The target is NAD(+) diphosphatase from Corynebacterium.

Target sequence: MARYLLLDDQGAFPVDQSGRPLYVASAAGESLGVSVHVSDDTYAVRVPREVVRHVSAHGVAYARNFAQNRTISRAVSLLANRARTLFDPADGSPLRYDEAGFVARGDRDWPIFPRLDPAVIGVVVDKRADAILLAENRHRRGFYSCIAGYVEHGENLEEAFAREVKEETGYGCHNVTYWASQPWAMSGSLMMGFFAERTDEPPAAETDGELADIIWATRDDVDRLPLPLPGSLARSLIDTWRAGKHEIRKAGA

Starting nanobody, numbered sequentially along its chain: EVQLLESGGGEVQPGGSLRLSCAASGSIPGLREMSWYRQAPGKQREWVSTIDVAGYAAYAESVKGRFTISRDNAKNTLYLQMSSLRAEDTAVYYCARGRAGVRDSSSGMAYWGQGTLVTVKP

Modelled complex:
């Protein structure tokens, strides 16, 4: 039997007494609003905040705190796409979505798929100083995090990360190595996480001005600094280095 | 809140040697680049040397081969070993902490010491 996750436009959804997502059985289909198929018998529906609160005997949670939950991440991404992607960008014709709410078509009958934008995030290690490159973003003060940014057209992921590090901090890096990824549905992104090593060269004098502070954090600093929330990819990368587990054992090479 | 204190200056004969130290007090998280600057009477402050967090050093051309910058990250201390000193090295020497030469949004070089005088007799 179909079950529905109700989300508002800010990513709020109802929870049960255990703090888990509360699903509702199908009411009248169109009366709930626009829906998308997430997986198996699970659907998600965009509803007003007051509907979320009405269903929520035990409170409301927010999707931004559930980035590791595949069902919630997919629900947020597909509902946002359906709310924003209303016309074929090639000819301006209205789009019609398939039954699952995933593929859309206009007058040209050309399939349009939800976007998923690649972004990179990573920890640059200075092995001689036994420290990592962390920064405080000018617009997100109060904690230190990894270097991150969107992939530009024409780049691979490693080039994008090295470019972001150079642009934001002035440092070069090499041995850019993929570690893990995490969807970030709130921005329609896939965050791809890396470790890298700083180059021996001194940093460039100028940066793009995005960061308010740039530091090389020692292991003691990591224990004392305000860091990203546990469960985020940024925090996971930092913790992995702190624990000494960032270097992959070379198998048979 | 962060104080930089230079020491080790004094008078020396031409060809002599001195070792300057710069101790930092206070708590600033993270490692940062550190530099030496000097100012001779009637002149503008000039860059002498910079050392990054990993120990890579750069020098002004006028001091290459004669001066050696080093740091002890555990003691939060910066050093300048000066050898083959010349009369033109006479100046007040300052240590500085932060990124040299780039104005960032907060103020460029973050902190300066009060200086230590080095006099090389003519």
């Amino acid at each position: 039997m179909a079950r529905y996750l109700l989300l508002d436009d800010q990513g709020a959804f109802p929870v049960d007494q255990s703090g888990r997502p509360l699903y509702v059985a199908s009411a009248a289909g169109e009366s709930l609003g626009v829906s998308v198929h997430v997986s198996d018998d699970t659907y998600a529906v965009r509803v007003p905040r007051e509907v979320v609160r009405h269903v929520s005997a035990h409170g409301v949670a927010y999707a931004r705190n559930f980035a590791q939950n595949r069902t919630i991440s997919r629900a947020v991404s597909l509902l946002a796409n359906r709310a924003r992607t209303l016309f074929d960008p090639a000819d301006g014709s209205p789009l019609r979505y398939d039954e699952a709410g995933f593929v859309a078509r206009g007058d040209r009958d050309w399939p349009i798929f939800p976007r998923l934008d690649p972004a990179v995030i990573g920890v640059v290690v200075d092995k001689r100083a036994d420290a990592i490159l962390l920064a405080e973003n000018r617009h997100r003060r109060g904690f230190y995090s990894c270097i991150a940014g969107y992939v530009e057209h024409g780049e691979n992921l490693e080039e994008a990360f090295a470019r972001e590090v150079k642009e934001e901090t002035g440092y070069g890096c090499h041995n850019v190595t993929y570690w893990a990824s995490q969807p970030w549905a709130m921005s329609g992104s896939l965050m791809m996480g890396f470790f890298a090593e700083r180059t021996d060269e001194p940093p460039a004098a100028e940066t793009d001005g995005e960061l308010a502070d740039i530091i090389w954090a020692t292991r003691d600093d990591v224990d004392r600094l305000p860091l990203p929330l546990p469960g985020s990819l940024a925090r996971s990368l930092i913790d992995t280095w702190r624990a000494g587990k960032h270097e992959i054992r070379k198998a048979g090479a | 809140e962060v104080q930089l204190l230079e020491s080790g200056g004094g008078e020396v004969q031409p060809g002599g040697s001195l070792r300057l130290s710069c101790a930092a007090s206070g708590s600033i998280p993270g490692l940062r680049e550190m530099s030496w600057y000097r100012q001779a009477p009637g002149k503008q402050r000039e860059w002498v040397s910079t050392i990054d967090v990993a120990g890579y050093a750069a020098y002004a051309e006028s001091v290459k081969g004669r001066f050696t910058i080093s740091r002890d990250n555990a003691k939060n201390t910066l050093y300048l070993q000066m050898s083959s000193l010349r009369a033109e090295d006479t100046a007040v020497y300052y240590c500085a902490r932060g990124r040299a030469g780039v104005r960032d949004s907060s103020s460029g070089m973050a902190y300066w010491g009060q200086g230590t005088l080095v006099t090389v007799k003519p």

All structures and effects of sequence changes described here are computed predictions, not measurements.

## Mutant 1: A54D

The binder's A54, in CDR2, hydrogen-bonds through its backbone to target R128. With A54D, predicted binding goes down, so the starting design remains the reference. The mutant has no reliable docking position. Although aspartate could pair with an arginine, it may be too large here or be repelled by target D126.

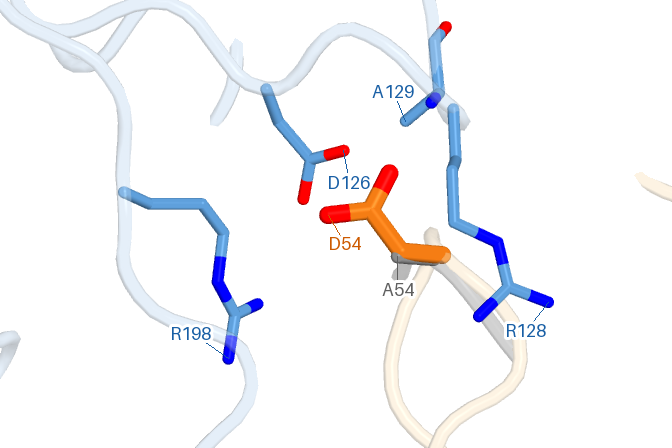
A54D laid onto the reference pose, with the old side chain gray, the new one orange, and target D126, R128, A129 and R198 blue. The close-ups each come from a single predicted structure, whose polar contacts are dashed; the discussion ignores those that don't recur across predictions.

## Mutant 2: P29K

P29, in the binder's CDR1, rests against target L225. The prediction places P29K below the reference. No trustworthy complex emerges, but a flexible, charged lysine is plausibly a poor substitute for a rigid ring beside a hydrophobic leucine.

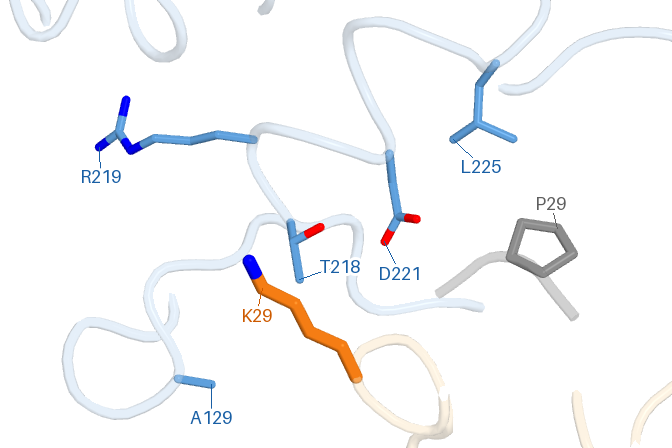
P29K laid onto the reference pose, near target T218, D221 and L225.

## Mutant 3: G30A

The backbone of binder G30 hydrogen-bonds to target D221. The G30A mutant is expected to bind more weakly than the reference. Its placement is uncertain, so the reason is a guess: this part of CDR1 may need glycine's small size or backbone freedom.

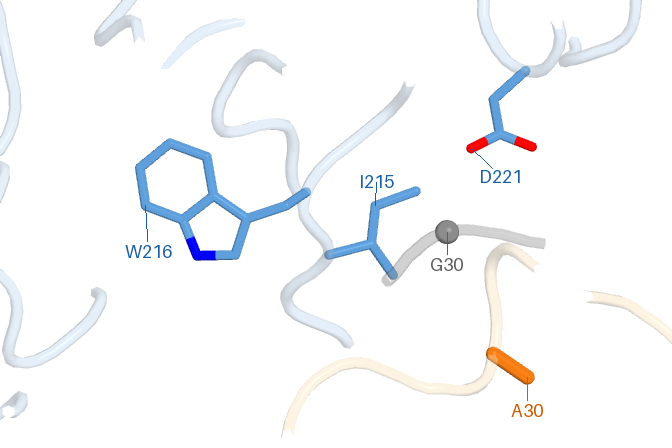
G30A laid onto the reference pose, near target I215, W216 and D221.

## Mutant 4: L31I

Binder L31 forms a backbone-to-backbone hydrogen bond with target W216 and leans on target T218. With L31I, modelled binding drops, and the binder finds no dependable position. Isoleucine is similarly hydrophobic but branches closer to the backbone, which suggests that leucine's shape matters.

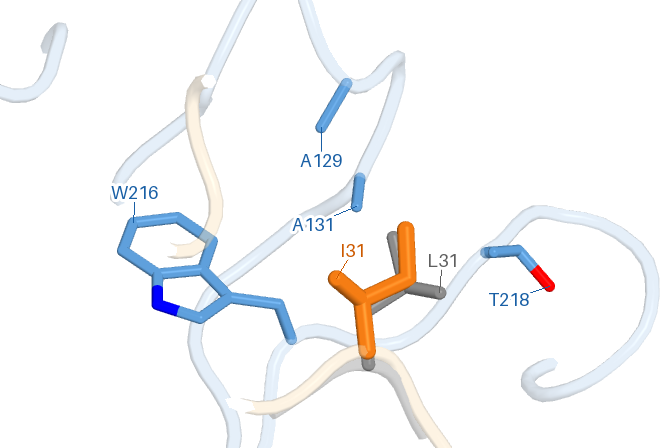
L31I laid onto the reference pose, near target A131, W216 and T218.

## Mutant 5: R32K

R32 of CDR1 makes a salt bridge with target D213. Modelling R32K against the target puts it below the reference. The new contacts cannot be read with confidence. Since lysine keeps the charge, arginine's reach or its broad hydrogen-bonding tip may be what counts.

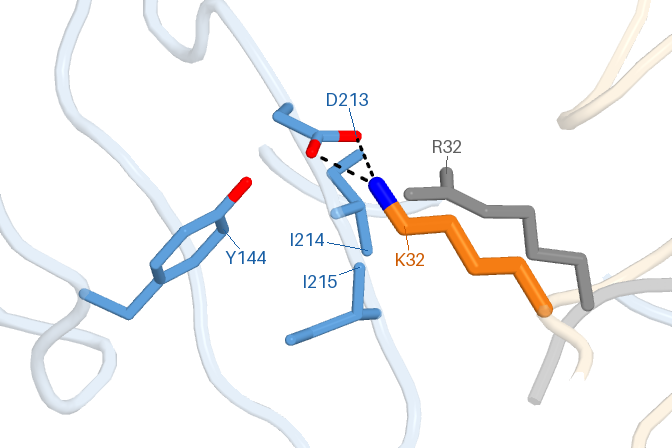
R32K with target Y144, D213, I214 and I215.

## Mutant 6: G30D

This replacement puts an acid at binder G30, whose backbone bonds to target D221. G30D is predicted to show weaker binding than the reference. As with alanine, no clear binding mode appears. Any side chain may be unwelcome here, and this one could also repel D221.

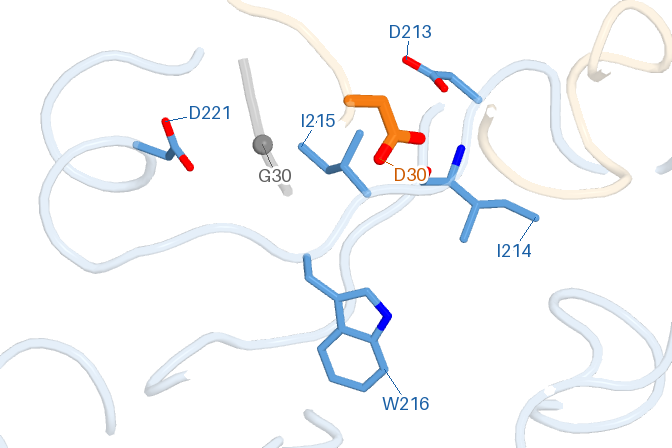
G30D laid onto the reference pose, near target D213, I215, W216 and D221.

## Mutant 7: L31D

L31D places a charge where the binder's leucine meets target W216 and T218. Computed binding falls, and the starting design is still the reference. The complex is too uncertain to interpret, but together with L31I, the result suggests a need for leucine's particular hydrophobic shape.

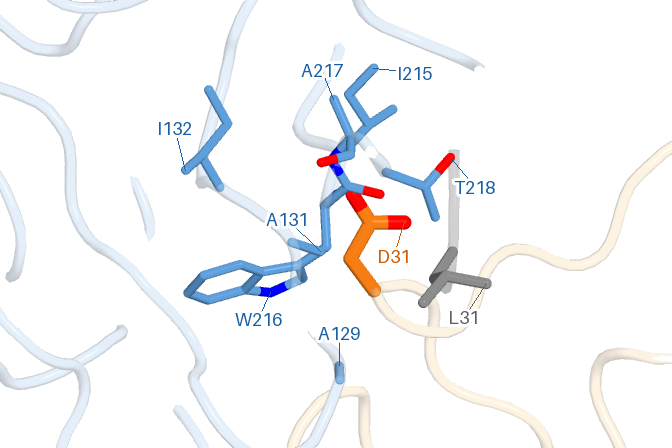
L31D laid onto the reference pose, near target A131, W216 and T218.

## Mutant 8: D104Y

D104, in the binder's CDR3, has no consistent contact with the target. The prediction ranks D104Y far above the reference, and this mutant becomes the new reference.

The tyrosine hydrogen-bonds to the backbone of target P203 and lies against target A205. Other binder residues engage too: E33 hydrogen-bonds to target Y171, R99 pairs backbones with target I214, and A100 meets target D213. Tyrosine probably reaches a surface that aspartate cannot, helping the whole loop settle.

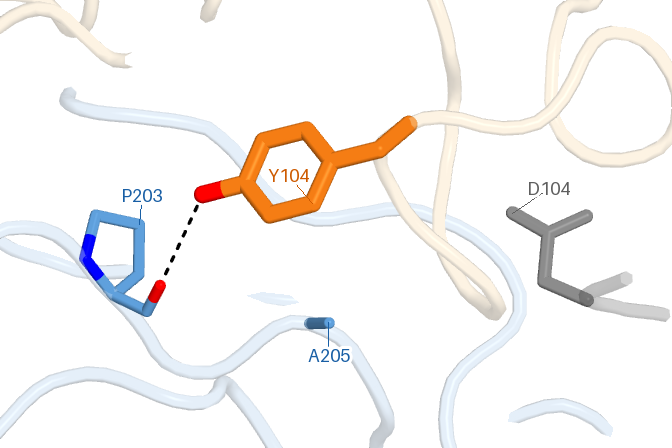
D104Y with target P203 and A205, the old binder laid onto the new pose.

## Mutant 9: E33P

Binder E33, in CDR1, now hydrogen-bonds to target Y171. E33P is expected to bind about as well as the reference and is not carried forward.

Proline makes no lasting contact. The backbone bond to target I214 passes from binder R99 to A100, while R99 now rests against I214. A100 trades target D213 for Y171, and binder Y56 stops packing against target R128. The glutamate's bond seems dispensable, perhaps because CDR3 adjusts.

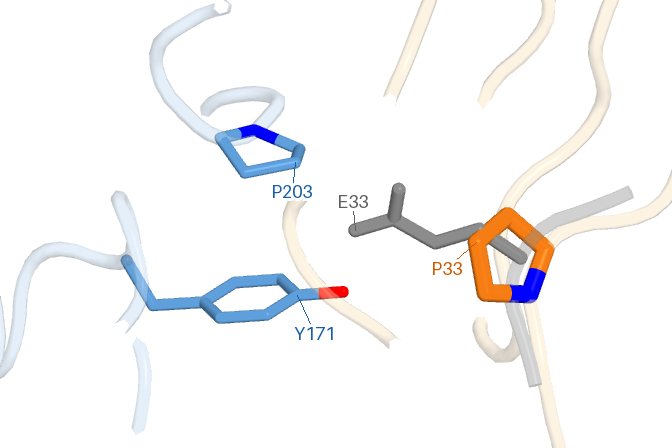
E33P with target Y171 and P203.

## Mutant 10: G30F

G30F adds an aromatic ring where the binder's backbone bonds to target D221. Predicted binding goes down sharply. That bond disappears, and phenylalanine gains no stable contact in return. Small, acidic and aromatic replacements all lose ground, which points to a loop shape that depends on glycine.

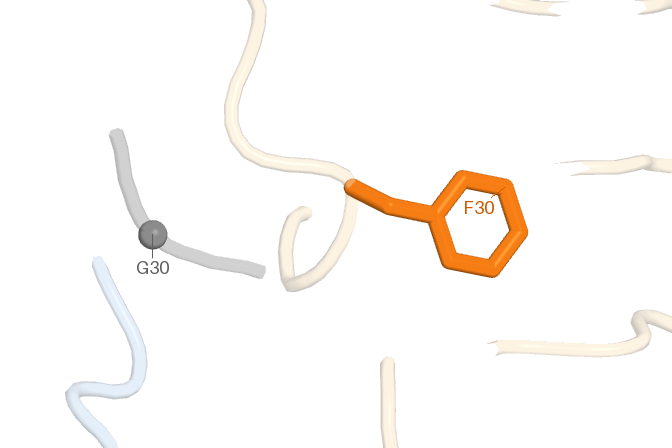
G30F, the old binder laid onto the new pose, with no target residue close enough to draw.

## Mutant 11: E33F

Here phenylalanine replaces binder E33, the partner of target Y171. Modelling puts E33F far below the reference, with no credible docked arrangement. Proline gives up the same hydrogen bond at no evident cost, so the ring's bulk is the likelier problem.

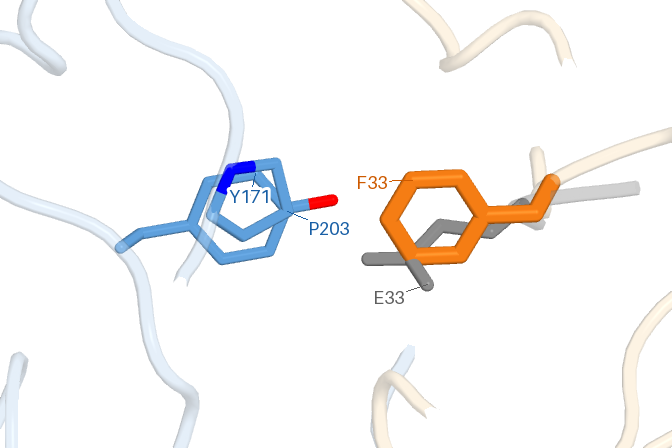
E33F with target Y171 and P203.

## Mutant 12: V53P

V53, in the binder's CDR2, sits against target W216. V53P is predicted to bind much more strongly, making D104Y+V53P the reference. Proline touches the same tryptophan, so the contacts do not explain the gain. Its ring may hold CDR2 in a shape suited to the target.

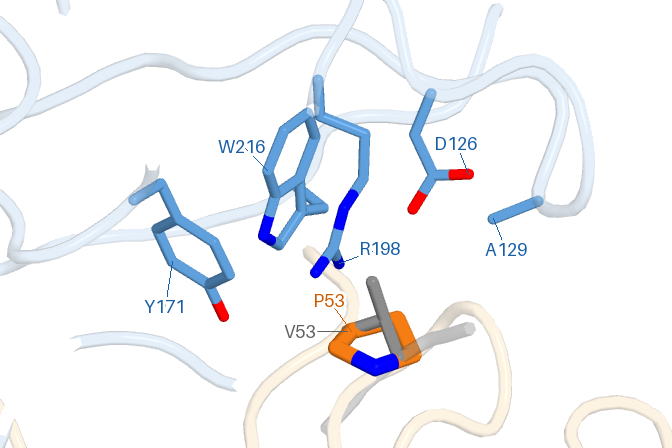
V53P with target D126, A129, Y171, R198 and W216.

## Mutant 13: R103V

Binder R103, in CDR3, hydrogen-bonds to the backbones of target T169 and A204, lies along P203 and A205, and pairs its own backbone with that of A205. With R103V, computed binding falls steeply. No reliable complex is found, but a short, nonpolar valine presumably cannot reproduce arginine's extended network.

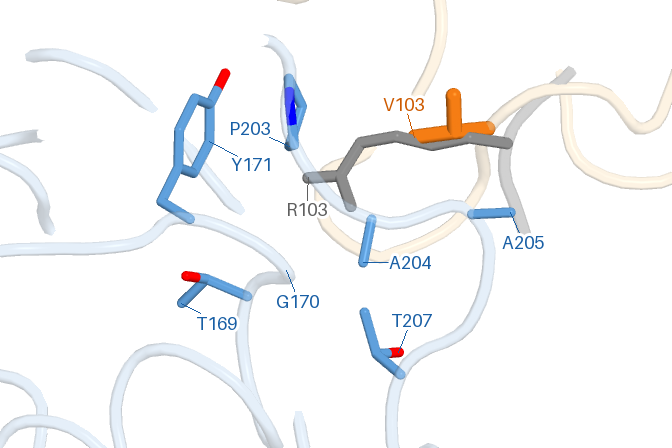
R103V laid onto the reference pose, near target T169, P203, A204 and A205.

## Mutant 14: D52L

D52 of CDR2 forms a salt bridge with target R198. The prediction places D52L far beneath the reference and leaves its position unresolved. Leucine branches much like aspartate but is uncharged, so losing the ion pair is a likely cause.

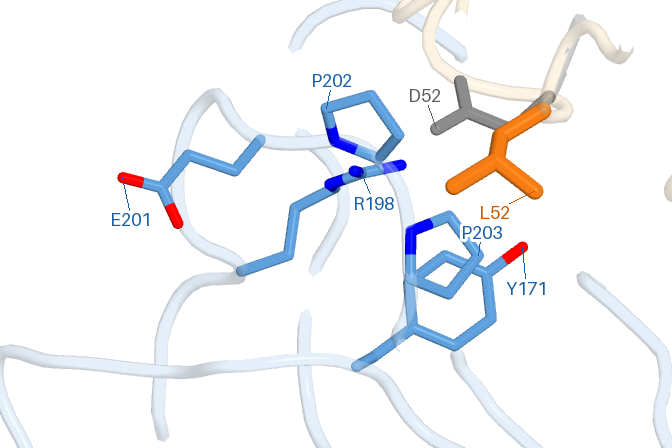
D52L laid onto the reference pose, near target Y171, R198 and P202.

## Mutant 15: A54G

In the current reference, binder A54 only grazes target D126, R128 and R198. A54G is expected to show stronger binding, and D104Y+V53P+A54G becomes the reference.

The glycine backbone hydrogen-bonds to target D126 and R128. The gain comes even though binder D52 now sits near the like-charged D126 and binder A100 loses touch with target A212. Removing the methyl group probably lets the backbone approach more closely, which also fits the loss with the larger aspartate.

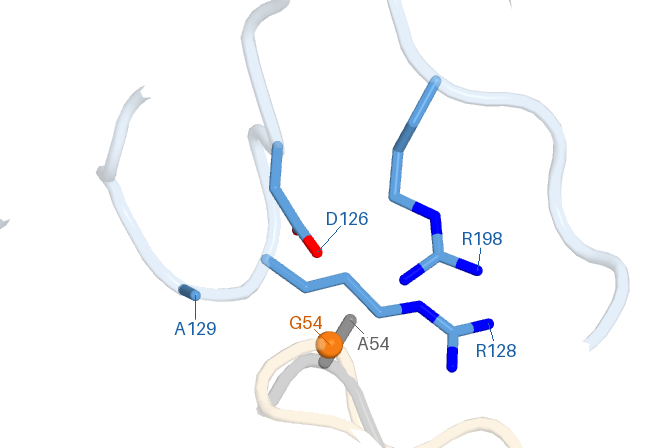
A54G with target D126, R128, A129 and R198.

## Mutant 16: E33L

E33L puts a nonpolar side chain in place of the binder glutamate that bonds to target Y171. Modelled binding drops greatly, and the reference stands. Leucine contacts target P203, but binder L31 loses its packing against target W216, as does binder A100 against target D213 and I214. As with phenylalanine, hydrophobic bulk here seems to unseat neighbouring contacts.

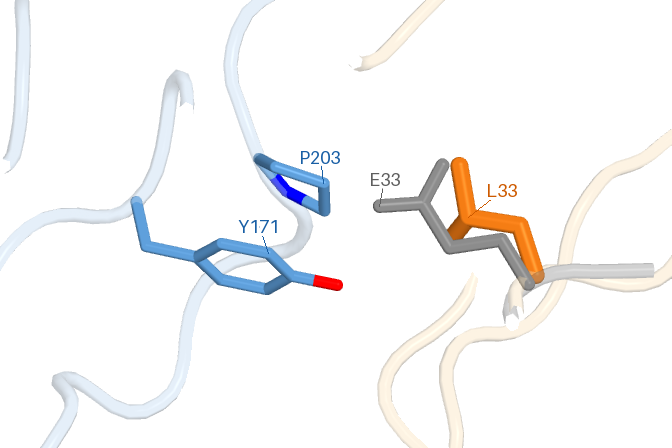
E33L with target Y171 and P203.

## What the predictions favor

The best design is D104Y+V53P+A54G, with a confidently modelled interface and predicted binding far above that of the start.

Final sequence: EVQLLESGGGEVQPGGSLRLSCAASGSIPGLREMSWYRQAPGKQREWVSTIDPGGYAAYAESVKGRFTISRDNAKNTLYLQMSSLRAEDTAVYYCARGRAGVRYSSSGMAYWGQGTLVTVKP

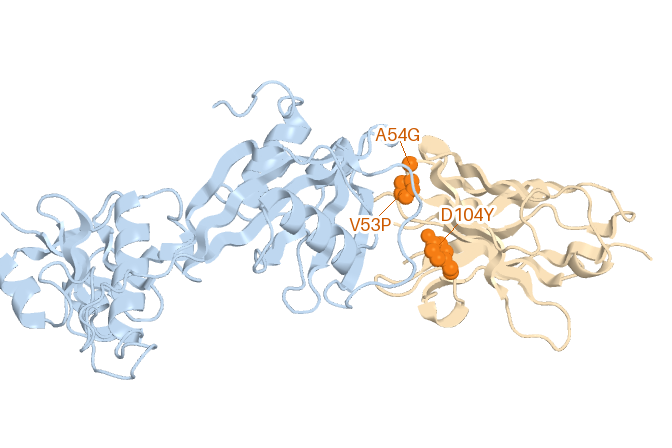
The final complex, with the target pale blue, the binder pale orange and the side chains at D104Y, V53P and A54G as orange spheres.

In CDR1, the predictions favor keeping proline at 29 against target L225, glycine at 30 bonded to target D221, leucine at 31 along target W216, and arginine at 32 paired with target D213. Position 33 accepts glutamate or compact proline.

In CDR2, they favor an acid at 52 for target R198, rigid proline at 53 against target W216, and glycine at 54 for backbone bonds to target D126 and R128. Binder Y56 also contacts target R128, R198 and D200, though no replacement tests it. In CDR3, they favor long side chains that can both pack and hydrogen-bond along target P203 to A205: arginine at 103 and tyrosine at 104.

They disfavor side chains at binder positions 30 and 54, bulky hydrophobic residues at 33, and nonpolar substitutes for D52 or R103. Even replacements as conservative as L31I and R32K are predicted to weaken binding.